# Side-chain requirements of a minibinder against a MerR family regulator

The starting design was a 63-residue minibinder of three helices, modelled against a largely helical surface of a MerR family transcriptional regulator from Flavobacteriales. The target sequence may represent only one domain of that protein.

Target sequence: MEIKYIKISDYCKNTQIERTFISDLQDEGILVLQQVDNEYCIEEDMLEELEKYSRWHYDLGVNLAGIDAMRHMLQRMQQMEREIQSLKNSLRFFDKD

Starting design: MVRELRARLALFLQVLRVHRRSADGDRARNLDEAIRRIERHLGDPRATEPMQYFNHMKEIFGV

A model of the two together, with the target as the first chain:
């Protein structure tokens, strides 16, 4: 599996997302960037997280502390969703017998 | 598990209310809409299914 990186400079050029916002997310430990050939890049898999944080910030005006709190709360809820789905799959398996 | 999901959603509501106090313009309108949706869901006695909470989170927070 090939991990695909996107240059932050290219990403910001093609979106409305400010470089300083991404920089602030990195400084707070919310977002992890890779340095490739002296340029900061983001893994393609992490773009969904960045876009989510951007919606919270630009659309709702949530600051970095709020993003940090909301991402942790959301991660826990998503874990609970996966647990429920796993239990439902187990029950469906027995029901089909 | 619904009780835990309600508690989590209530925490999101509190975060949004904090930001609403200093918001104006389009951000205030967006926050009011998100707050109202969460408040309506938390106040609905028929909201007993866990998937309803996850669907609301996906809709409101763009997950």
């Amino acid at each position: 599996m090939e991990i695909k990186y996107i240059k932050i400079s290219d990403y910001c050029k093609n979106t409305q997302i400010e470089r300083t916002f991404i920089s602030d997310l990195q400084d707070e430990g919310i977002l992890v960037l890779q340095q490739v050939d002296n340029e900061y890049c983001i893994e393609e898999d992490m773009l969904e997280e960045l876009e989510k944080y951007s919606r919270w910030h630009y659309d709702l005006g949530v600051n970095l502390a709020g993003i940090d709190a909301m991402r942790h709360m959301l991660q826990r809820m998503q874990q609970m969703e996966r647990e429920i789905q796993s239990l439902k799959n187990s029950l469906r398996f027995f029901d089909k017998d | 598990m619904v009780r835990e999901l309600r508690a989590r959603l209530a925490l999101f509501l509190q975060v949004l209310r904090v930001h609403r106090r200093s918001a104006d313009g389009d951000r205030a309108r967006n926050l009011d809409e998100a707050i109202r949706r969460i408040e309506r869901h938390l106040g609905d006695p028929r909201a007993t299914e866990p998937m309803q909470y996850f669907n609301h989170m996906k809709e409101i927070f763009g997950v």

Helices 1 and 3 of the binder lay along a methionine-rich hydrophobic strip formed by target M70, M73, L74, M77, M80 and I84, with the charged R76 and E81 alongside. Helix 2 met the target from Y58 to G61, where a helix gave way to a loop, and made hydrogen bonds to its backbone. All structures and binding effects described here were predicted by computation, and none was measured in a laboratory.

Every mutation was made in the binder, and each mutant was compared with the baseline, meaning the best design up to that point.

## 1. R27I and F54Y

In helix 2, R27 hydrogen-bonded to the backbone of target Y58 and touched G61, while F54 in helix 3 rested on target M77, M80, E81 and I84. Mutating them to isoleucine and tyrosine, respectively, was predicted to be neutral, and the starting design remained the baseline. The mutant could not be placed reliably on the target, so its contacts offered no explanation. The mutations might each have been tolerated, or their effects might have cancelled.

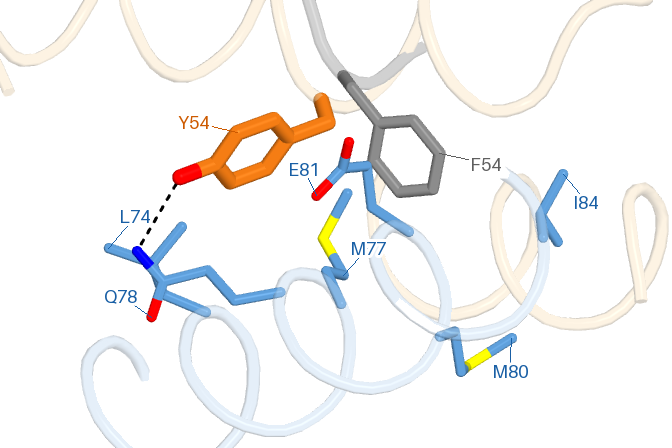
Binder mutation F54Y is shown with the old side chain in gray, the new one in orange, and target L74, M77, Q78, M80, E81 and I84 in blue. Here and below, any dashes link polar atoms that lie close in one sampled model; only those that persist from model to model count as bonds in the text.

## 2. V15M and F54L

V15M lengthened a helix 1 side chain that touched target M70, and F54L removed the ring lying against target M77, M80, E81 and I84. The pair was predicted to destabilize the complex and was not kept. No dependable binding geometry emerged. Crowding by methionine and poorer coverage by leucine were both plausible causes, but they could not be separated.

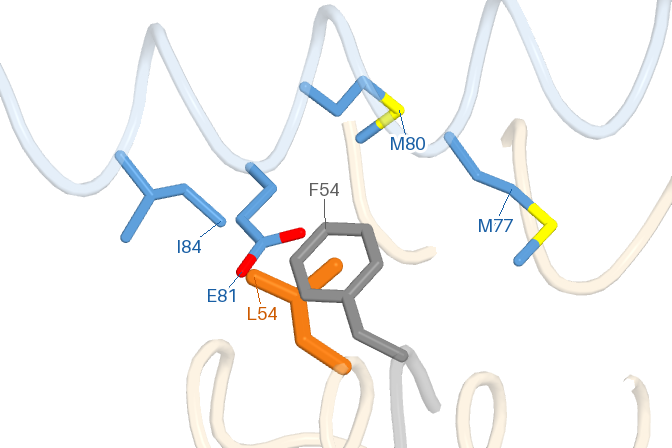
Binder mutation F54L is shown beside target M77, M80, E81 and I84.

## 3. F12L

F12 projected from helix 1 onto target M70, M73, L74 and M77. Its replacement by leucine was predicted to stabilize the complex greatly, and this mutant became the baseline.

L12 retained target M70, M73 and L74 but no longer reached M77, which binder F54 also lost. Elsewhere, binder V15 gained target M73, binder R27 gained target L60, and binder M57 gained target L74. New contacts on all three helices suggested that the smaller side chain let the binder settle more snugly than the rigid ring had allowed.

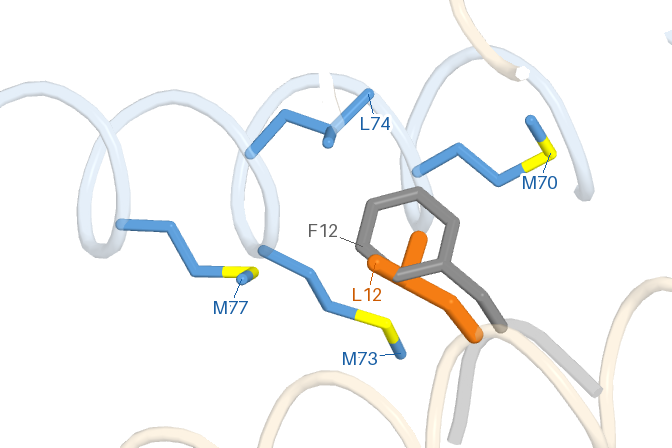
Binder mutation F12L appears among target M70, M73, L74 and M77.

## 4. E4K and F61R

E4K reversed the charge of a helix 1 residue touching target M80. F61R replaced a helix 3 ring that lay against target W56, M70 and L74, at a position whose backbone hydrogen-bonded to W56. Together they were predicted to be strongly deleterious, and neither was retained. The mutant's placement was uncertain. Putting a charged arginine into a hydrophobic site seemed the likelier cause, although this mutant did not isolate it.

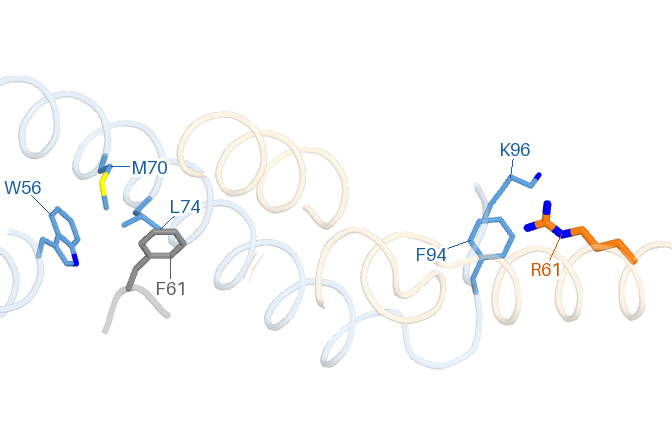
Binder mutation F61R is overlaid on the earlier design's pose, with target residues including W56, M70 and L74.

## 5. F61D

Here F61 alone was mutated, exchanging the ring against target W56, M70 and L74 for aspartate. The prediction was a large destabilization, leaving the baseline unchanged. Although no trustworthy model of the complex resulted, both substitutions at this position were consistent with a need for nonpolar bulk. A short carboxylate covers little surface and is costly to remove from water.

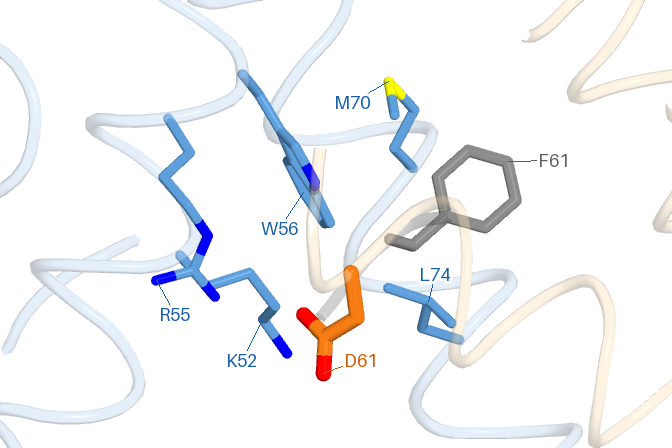
Binder mutation F61D is drawn with target K52, R55, W56, M70 and L74.

## 6. M51S

M51, in helix 3, had no persistent contact with the target. Serine in its place was predicted to be neutral and was not adopted. S51 likewise formed no lasting contact, which probably explained why a marked change in size and polarity mattered so little.

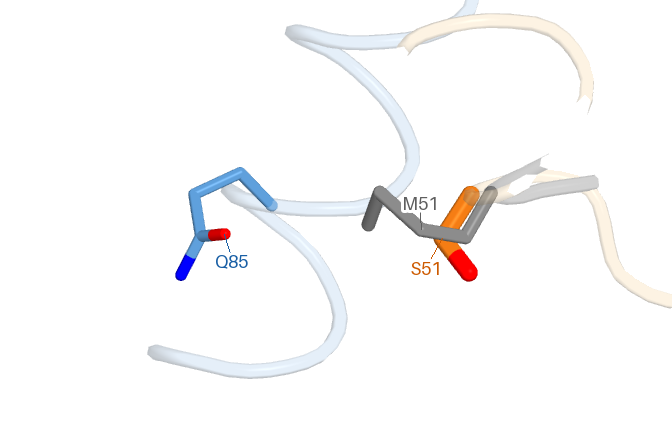
Binder mutation M51S is shown with target Q85.

## 7. L31I

L31 in helix 2 leaned against target L60. Exchanging it for its isomer, isoleucine, was predicted to be deleterious, so leucine stayed. I31 still touched target L60, and the contacts therefore did not explain the result. Isoleucine branches next to the backbone, at the β-carbon, and may have fitted the helix less comfortably.

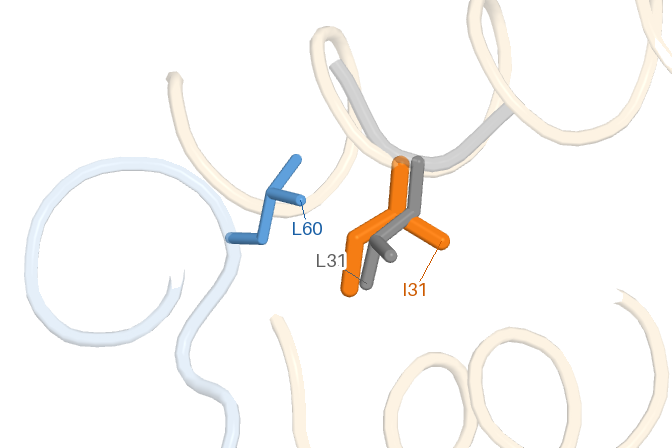
Binder mutation L31I appears next to target L60.

## 8. L12I

The same exchange was made at L12, which sat against target M70, M73 and L74. It was predicted to destabilize the complex, and the baseline kept leucine. I12 had the same partners, but binder V15 lost target M73 and binder M57 lost target Q78. Since leucine was favored over both phenylalanine and isoleucine, this site appeared to select for a particular shape, perhaps because that shape governed how other binder residues were seated.

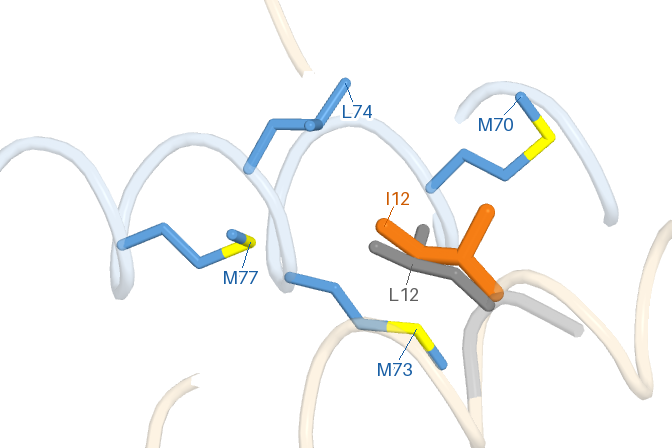
Binder mutation L12I is drawn among target M70, M73, L74 and M77.

## 9. E4D and N30D

E4D shortened the side chain touching target M80, while N30D placed a charge on the helix 2 residue that hydrogen-bonded to the backbone of target D59. This combination was predicted to be highly deleterious and was dropped. Its contacts could not be assigned with confidence. Aspartate lacks the hydrogen-bond donor of asparagine's side chain and might also have been repelled by target D59, but a contribution from E4D could not be excluded.

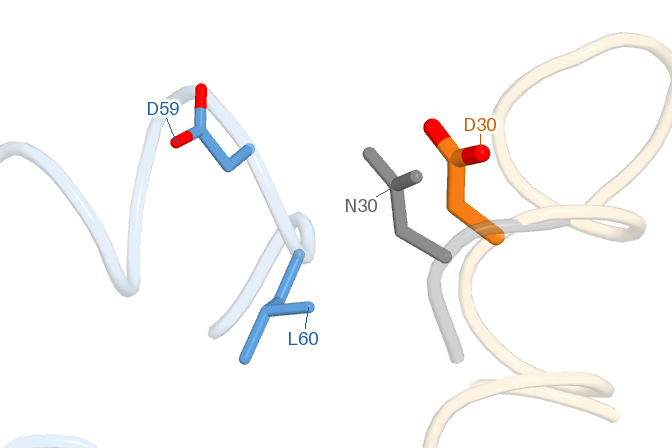
Binder mutation N30D is superimposed on the earlier design's pose beside target D59 and L60.

## 10. N30Y

This mutant changed only N30, the partner of the target D59 backbone, to tyrosine. A large loss of stability was predicted for the complex, and asparagine was retained. The binding geometry was again unresolved. One reading that covered both tyrosine and aspartate was that the site needed a compact, neutral hydrogen-bond donor, since a tyrosine hydroxyl lies much farther from the backbone than an asparagine amide.

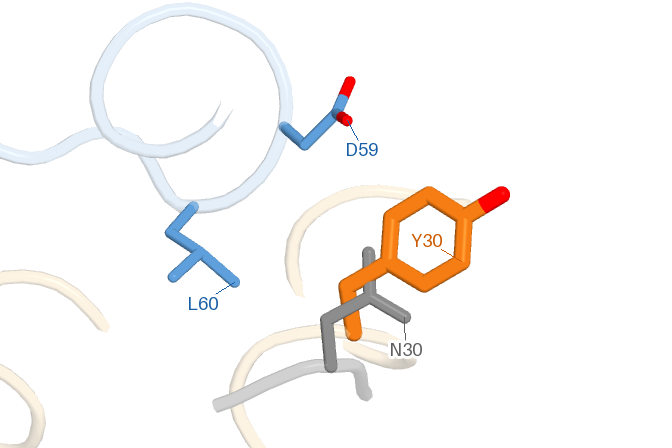
Binder mutation N30Y is shown with target D59 and L60.

## 11. L11G

L11 in helix 1 contacted target M73, and glycine removed its side chain entirely. The mutation was predicted to be beneficial and joined F12L in the baseline. G11 only grazed target M73, while binder V15 gave up target M73 and gained G66. Glycine usually weakens a helix, so the predicted gain may have come from extra room that let helix 1 shift toward the target.

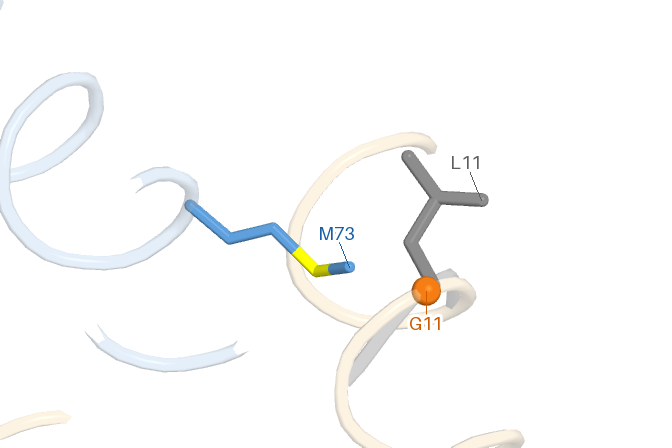
Binder mutation L11G appears beside target M73.

## 12. Y53L

Y53 in helix 3 made only glancing contact with target M77. Leucine at this position was predicted to destabilize the complex severely and was not carried forward.

L53 had no lasting target contact, and the surrounding interface rearranged. Binder L9 and F54 gained target M77, and binder M51 gained target E81. However, binder M57 lost target L74 and Q78, and binder V63 also lost target L74. The tyrosine may therefore have acted indirectly, holding helix 3 and the C-terminus in position.

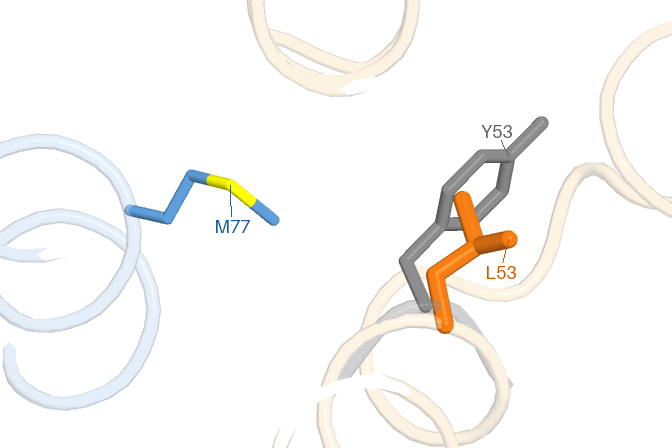
Binder mutation Y53L is drawn with target M77.

## 13. R8I and R27H

R8 in helix 1 lay against target M73, R76 and M77, bringing its positive charge close to that of R76. Binder R27 hydrogen-bonded to the backbone of target Y58 and touched L60 and G61. Their replacement by isoleucine and histidine, respectively, was predicted to stabilize the complex, and both mutations entered the baseline.

I8 kept the same neighbors without the like-charge pairing, while H27 preserved the arginine's interactions and added contact with target D59. Binder F54 regained target M77, and binder M57 lost target Q78. Relief of repulsion and a closer fit at helix 2 were both plausible, but neither mutation could be credited alone.

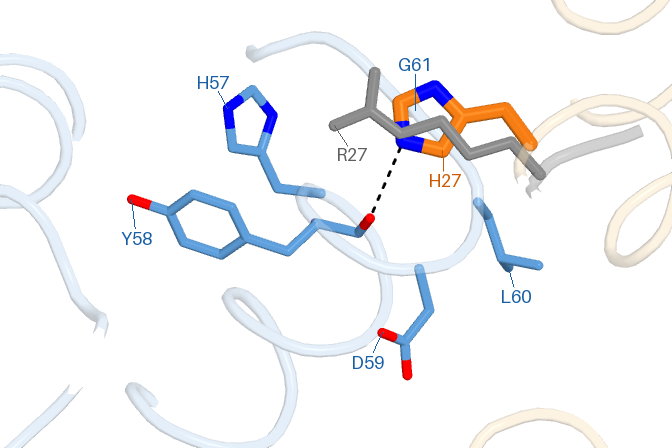
Binder mutation R27H is shown with target H57, Y58, D59, L60 and G61.

## 14. A7R

A7, in helix 1, did not consistently touch the target. Introducing arginine was predicted to leave the stability of the complex about the same, and alanine remained. Even the longer R7 found no regular partner, suggesting that this position lay outside the interface.

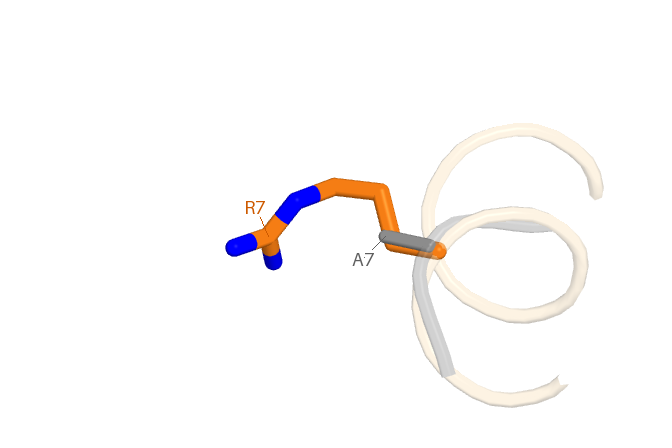
Binder mutation A7R is shown with no target residue near enough to be drawn.

## 15. E4R

In this baseline, E4 formed a salt bridge with target R76 as well as touching M80. Reversing its charge with arginine was predicted to be beneficial, and the mutant became the baseline. R4 kept the contact with target M80 and lost the salt bridge, so the contacts did not account for the gain. Arginine's longer aliphatic stem might have covered the methionine better. The earlier lysine and aspartate mutants could not test that idea, because each carried a second mutation.

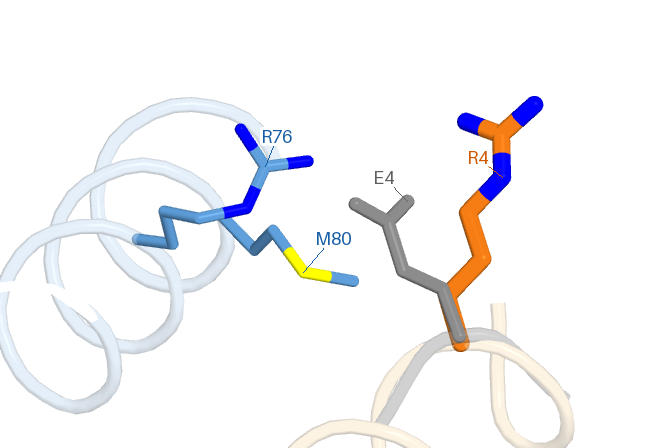
Binder mutation E4R appears with target R76 and M80.

## 16. F54N

F54 spanned target M77, M80, E81 and I84. Substituting the small, polar asparagine was predicted to be strongly deleterious, and phenylalanine stayed. N54 touched only target E81. In addition, binder K58 lost its salt bridge to that residue, and binder V63 lost target L74. A broad aromatic ring probably anchored helix 3, in keeping with the neutral tyrosine mutant and the deleterious leucine mutant, although both of those included another mutation.

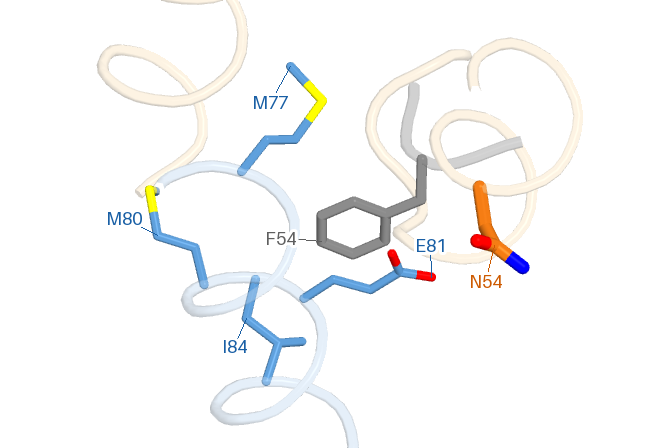
Binder mutation F54N is drawn beside target M77, M80, E81 and I84.

## The final design and the target's preferences

The best design overall carried E4R, R8I, L11G, F12L and R27H. It was predicted to form a far more stable complex than the starting design, and its interface was modelled with confidence.

Final design: MVRRLRAILAGLLQVLRVHRRSADGDHARNLDEAIRRIERHLGDPRATEPMQYFNHMKEIFGV

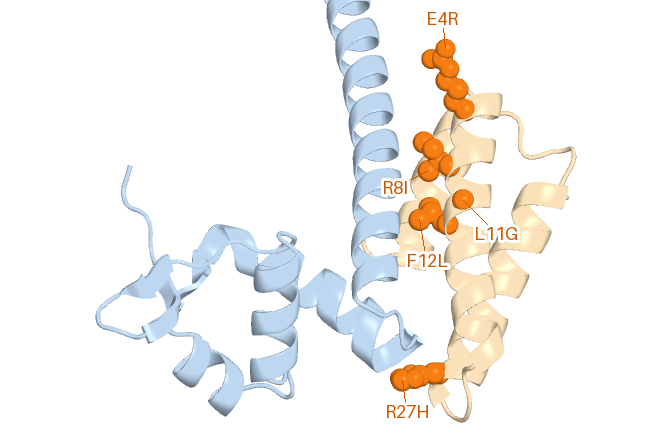
The whole final complex is shown with the target in pale blue, the binder in pale orange, and the side chains that differ from the start as orange spheres.

The predictions favored hydrophobic side chains sized to each part of the target's methionine-rich strip. On binder helix 1, less bulk was preferred, with leucine at position 12 and glycine at 11. Arginine was favored over glutamate at position 4, and isoleucine at 8 was favored jointly with histidine at 27 in helix 2. Helix 3 appeared to need its aromatic residues: F54 over target M77, M80 and I84, F61 against target W56, M70 and L74, and Y53 as a probable support.

Polar contacts completed the modelled interface. Binder H27 and N30 hydrogen-bonded to the target backbone at Y58 and D59, while binder H19 and K58, neither of which was mutated, engaged target N63 and E81. Binder positions 7 and 51 tolerated the substitutions tried. The predictions argued against β-branched isoleucine at binder positions 12 and 31, a bulky or possibly an acidic residue at 30, loss of the ring at 53 or 54, and a charged residue at 61.